Q: The target is a NUDIX domain-containing protein from Alphaproteobacteria: MANLLSKTLFSLSFMVRAALSPVSFGVLAVVEQDGKVVLVRHSYTSGWKFPGGGVKRGEPPAEALLRELREEIGLTRSAAPELSGIYSRRIFPVTNIIALYRVRDAAFAFTPNLEIRAVMLADPAAPPPGASPAVCRRLAELTGQTPPVSYW

The starting minibinder is: DDDDDDDDDEELKVYLELAAKAGVLYFAFMVYLKLNEDKYSKAEELRKMEKFKEKVEKKYSNTPDLEIVKEIIKGFAQAFYDEMALFSY

Modelled complex:
Amino acid sequence: MANLLSKTLFSLSFMVRAALSPVSFGVLAVVEQDGKVVLVRHSYTSGWKFPGGGVKRGEPPAEALLRELREEIGLTRSAAPELSGIYSRRIFPVTNIIALYRVRDAAFAFTPNLEIRAVMLADPAAPPPGASPAVCRRLAELTGQTPPVSYW
Amino acid sequence: DDDDDDDDDEELKVYLELAAKAGVLYFAFMVYLKLNEDKYSKAEELRKMEKFKEKVEKKYSNTPDLEIVKEIIKGFAQAFYDEMALFSY
Repeated sequence: MANLLSKTLFSLSFMVRAALSPVSFGVLAVVEQDGKVVLVRHSYTSGWKFPGGGVKRGEPPAEALLRELREEIGLTRSAAPELSGIYSRRIFPVTNIIALYRVRDAAFAFTPNLEIRAVMLADPAAPPPGASPAVCRRLAELTGQTPPVSYW
Repeated sequence: DDDDDDDDDEELKVYLELAAKAGVLYFAFMVYLKLNEDKYSKAEELRKMEKFKEKVEKKYSNTPDLEIVKEIIKGFAQAFYDEMALFSY
């Protein structure tokens, strides 16, 4: 009963979202500290992923990214975000556009919160077990192991 | 009476009736979050989902329907989390 209900509600909710917002936009960061990159685990899903989030109405993407980093990992200082790439992720019928930034010279003070369960510093040349496939692909691009692509 | 051997059908009818009532509340909750998406962080939305669960369960806390309502709310919560996870990268 609960599984059927959740799948039905998810489908209905997604159809409403698709009708209202057929294209969505998110910002993510490769946050760099001392040759390592910051990965996070969310409370509502599994795997190590890049920190980031959505963009508010009228909000510049780089400002949205810094706001999300302060909220999620407690970012205290960094160099200005530099756009690394723009990617398409298809969640039919929605197209999700992702802007990935590099955030160098970062300092942060992580405090556990309702959204982020854990934070780690990872070697970009050797992603940890449980890193999402997308994280592995982006880090392979960043370290020159693979050429850049357009899909997340 | 005539449908006594259809106890599963009657249980399903009660489940669907409660799911419909709670579904109206869930839809209103989702519209509220959408209209206020610039106000709330993901962490705040998660907190509001927990408050929504608590409010609905409290409404039925002194009724025989509580356990069915808890199952329904588990379904709503899972749908909510699956949507958040869908846009997690």

All structures and binding effects here are computed, not measured.

Is the binder's D38R variant expected to bind less well than the starting design?

A: No; better binding is predicted. In a binder loop, arginine gives up aspartate's salt bridge with target R57 but still hydrogen-bonds to that residue's backbone. Losing a favorable charge pair hardly explains the gain, which may come from nearby: binder S41 now meets target E71, and binder K42 engages target E68 and the G52 backbone. This variant becomes the parent.

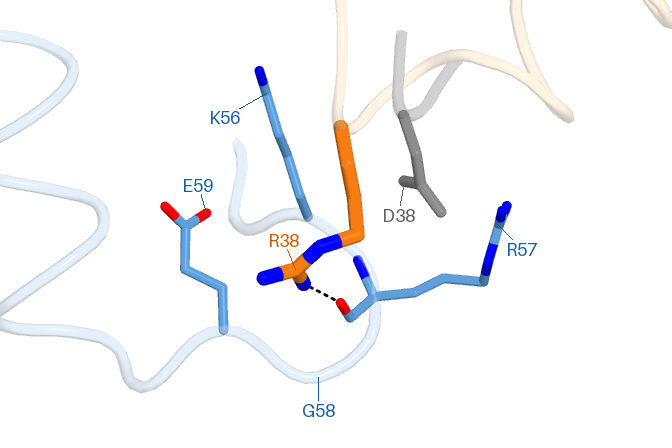
D38R beside target K56 and R57, with the old side chain gray, the new one orange and target residues blue. In every panel, a dashed line is a polar contact in that particular model; the text counts only contacts that most of the models share.

Q: Is predicted binding diminished in the A43L, Y89P variant?

A: No; predicted binding is enhanced. In helix 2, leucine rests against target L114 and E115, which alanine scarcely reached. The terminal proline keeps target W152 and trades R89 for hydrophobic L28 and I98. Both substitutions plausibly improve packing, but the binder also shifts, bringing helix 1 against target L9, and neither earns sole credit. Both carry forward.

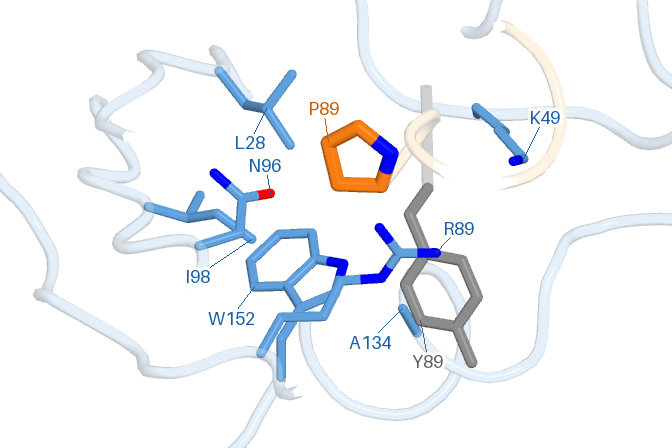
Y89P among target L28, I98 and W152.

Q: Which way does binding move with L35I and I72V?

A: No real change is predicted. Binder position 35 loosens against target L20, while position 72 settles closer to target L5. These conservative substitutions may offset each other, and the parent stays.

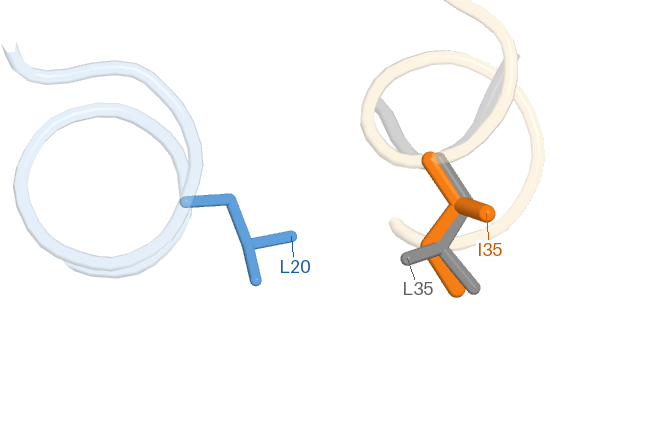
L35I beside target L20.

Q: Is the L35P, E83P variant predicted to bind worse than the parent?

A: Yes, it is expected to bind far worse, and it cannot be placed reliably. The parent's L35 touches target L20, and its E83 bonds with target S13 and R17. Proline removes these side chains and probably disrupts helices 1 and 3, since it cannot donate a backbone hydrogen bond.

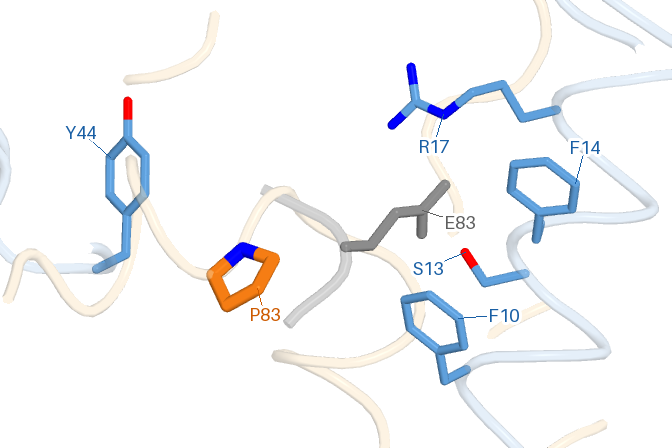
E83P overlaid on the parent's pose, near target F10, S13 and R17.

Q: If built, would the L12E, P89Y variant beat the parent?

A: Probably not; it is predicted to fall far short. Binder E12 still touches target M1, though with a charge beside that greasy side chain. The restored tyrosine keeps target L28 and I98 but loses W152, and binder S88 loses its backbone hydrogen bond to target K49. Either substitution could be responsible.

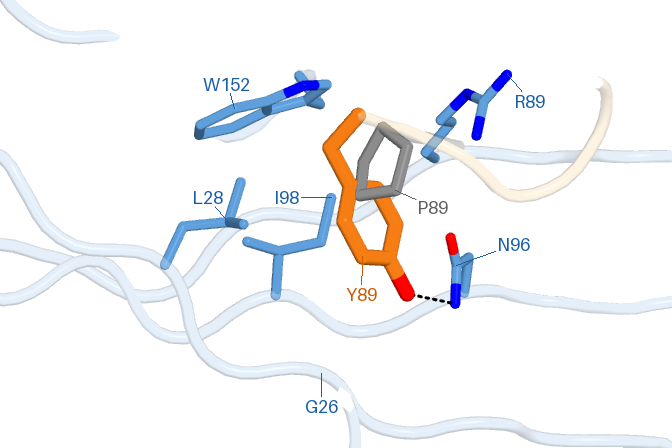
P89Y among target L28, N96, I98 and W152.

Q: True or false: the R38Y, L46F variant would outperform the parent.

A: False; modelled binding is far worse. Tyrosine preserves arginine's contacts with target R57, but phenylalanine in helix 2 keeps only target L114, losing Y44 and E115. That suggests the ring fits poorly, although its effect is not isolated.

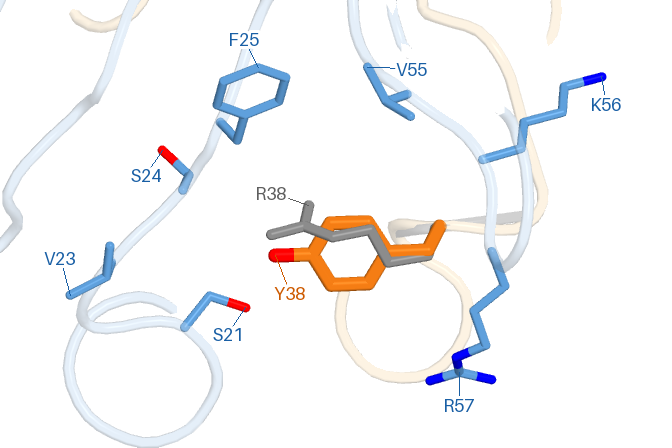
R38Y near target V55, K56 and R57.

Q: Is weaker binding expected from K34Y with R47Y?

A: Yes, much weaker binding is predicted, with no dependable placement. The parent's K34 hydrogen-bonds to target S13 and lies along V16 and R17, while its R47 touches target L114. Rigid rings may not fit where these flexible side chains do.

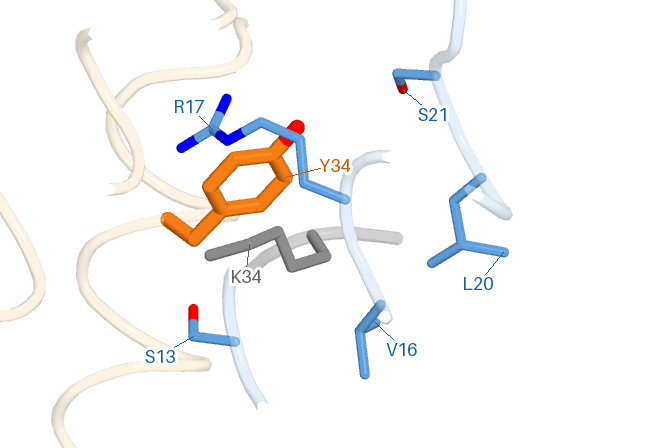
K34Y overlaid on the parent's pose, near target S13, V16 and R17.

Q: Does L35G diminish modelled binding?

A: Yes, predicted binding drops sharply. Glycine loses leucine's contact with target L20, and neighboring binder K34 loses its hydrogen bond to target S13 and its contact with V16. Leucine probably supplies both hydrophobic packing and stability to helix 1.

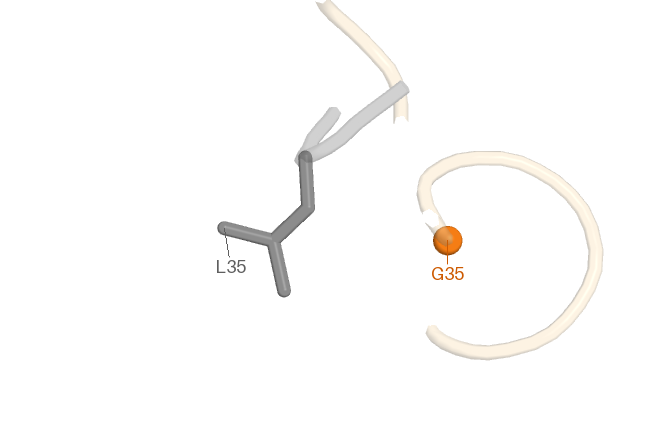
L35G, with the parent overlaid on the variant's pose.

Q: In which direction do K39S and L43H take binding?

A: Steeply downward in the prediction, leaving the binding position uncertain. The parent's loop residue K39 only grazes target K56, whereas its L43 sits against target L114 and E115. More polar histidine may spoil that packing, though serine could contribute.

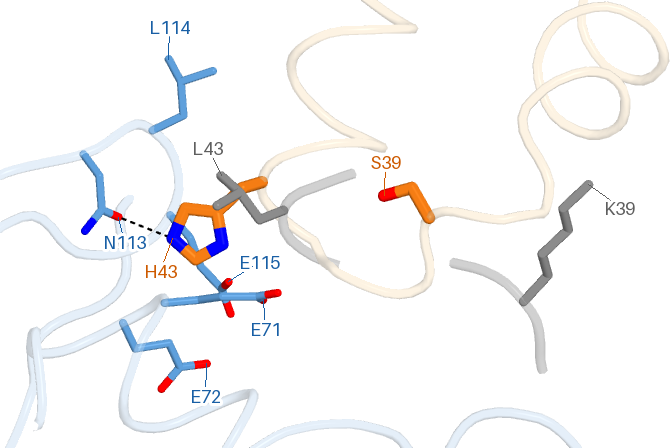
L43H and K39S, with target E71, L114 and E115.

Q: Is the G75A, L86Y variant predicted to bind worse than the parent?

A: No, it is expected to bind better. In helix 3, alanine nestles against target A2, L5 and S6, where glycine hardly made contact. Tyrosine retains leucine's contacts with target F10, F14 and I91 and adds a hydrogen bond to the F92 backbone. Either could help, and both enter the parent.

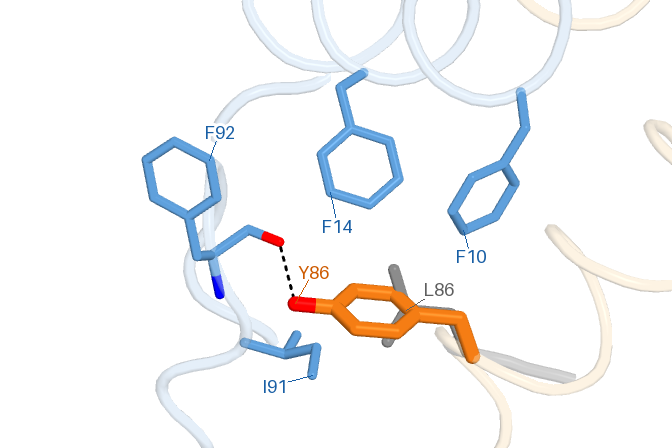
L86Y among target F10, F14, I91 and F92.

Q: Would an S41H variant beat this parent?

A: Probably not; predicted binding is far weaker. The binder's loop serine hydrogen-bonds to target E71, while histidine finds no lasting partner, and binder L35 slips off target L20. A small hydroxyl apparently suits this spot better than a ring.

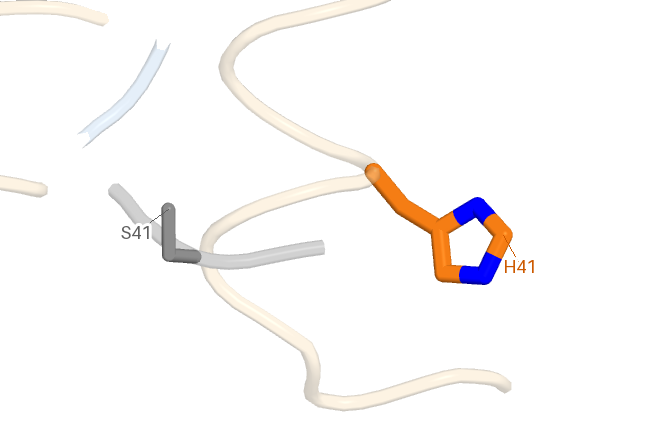
S41H, with the parent overlaid on the variant's pose.

Q: True or false: R47F would outperform the parent.

A: False; it is predicted to underperform badly, without settling into a trustworthy complex. Binder R47 only brushes target L114, so the contacts do not explain the loss.

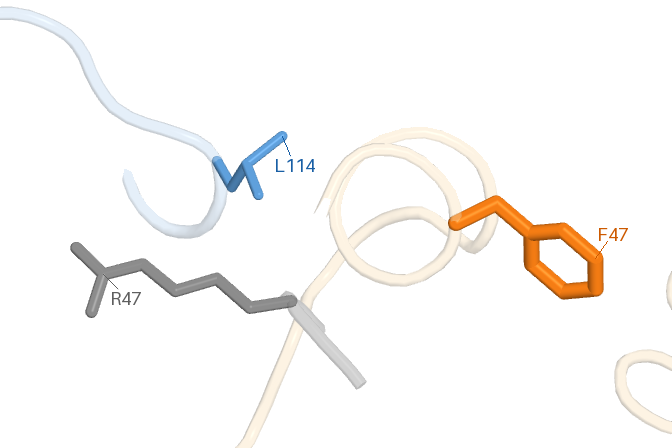
R47F overlaid on the parent's pose, near target L114.

Q: Would V31T with E83F be expected to bind less well?

A: Yes, far weaker binding is predicted, and the arrangement is unresolved. The parent's V31 touches target V16, and its E83 forms a salt bridge with target R17. Adding polarity at the former or removing charge at the latter could be costly.

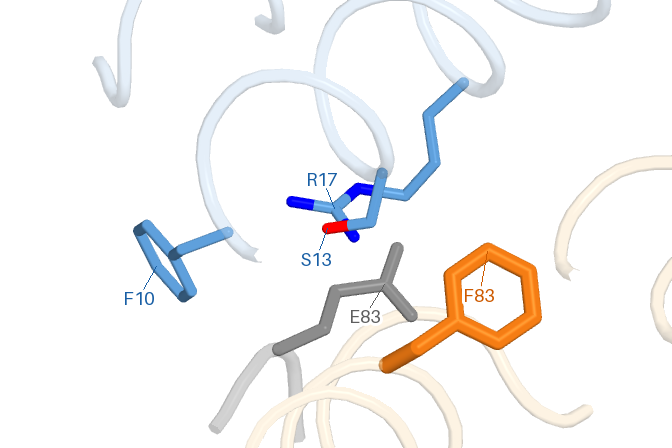
E83F near target F10, S13 and R17.

Q: Is predicted binding diminished with K34S and K42R?

A: Yes, computed binding is greatly diminished. Lysine at binder position 42 simply touched target E115; arginine forms salt bridges with E72 and E115 and hydrogen bonds to Y44 and the G52 backbone. Serine, however, keeps target L20 but loses V16 and R17, and binder L35 leaves L20. Lost helix 1 packing may outweigh the new polar bonds.

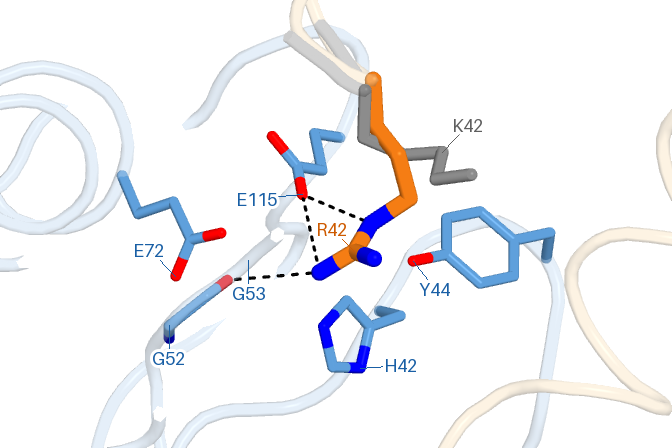
K42R among target Y44, G52, E72 and E115.

Q: Which way does binding go with F27L and E83F?

A: Downward; predicted binding deteriorates. Leucine scarcely reaches target V16, which binder F27 covered. Binder F83 lies against target F10, S13 and R17 but cannot form the salt bridge. Either loss may matter, and helix 1 contacts also rearrange.

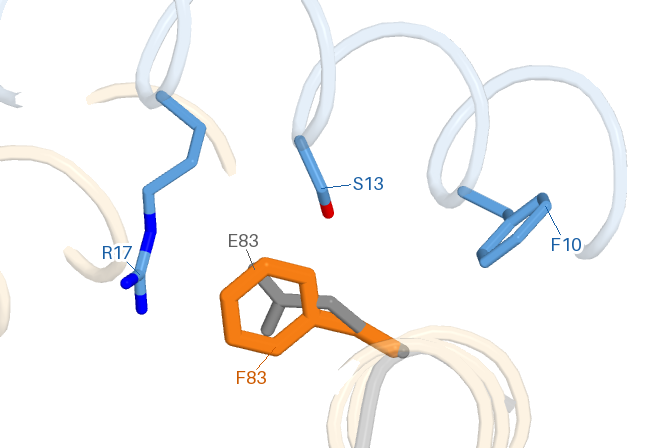
E83F beside target F10, S13 and R17.

Q: Which design is best overall?

A: The one carrying D38R, A43L, G75A, L86Y and Y89P, which has a confidently modelled interface and is predicted to bind far better than the start: DDDDDDDDDEELKVYLELAAKAGVLYFAFMVYLKLNERKYSKLEELRKMEKFKEKVEKKYSNTPDLEIVKEIIKAFAQAFYDEMAYFSP

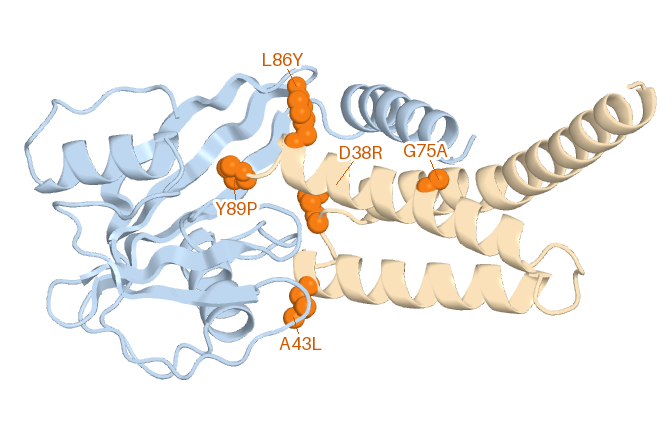
The final complex, with the target pale blue, the binder pale orange and substituted side chains as orange spheres.

Q: What does this target want from a binder?

A: The predictions favor hydrophobic packing along the target's N-terminal helical stretch: binder A75 against L5 and S6, aromatic Y86 and F87 against F14 and nearby I91, and F27, V31 and L35 against V16 and L20. They also favor leucines at binder positions 43 and 46 beside target L114, and a terminal proline near target L28 and W152.

Among polar binder residues, they favor arginine over aspartate at 38, serine at 41 facing target E71, long flexible side chains at 34 and 47, and glutamate at 83 facing target R17. They disfavor glycine at 35, histidine at 41, aromatics at 47 and, probably, prolines within helices. Only the preferences at 35, 38, 41 and 47 rest on single substitutions; the rest are inferred from paired changes or modelled contacts.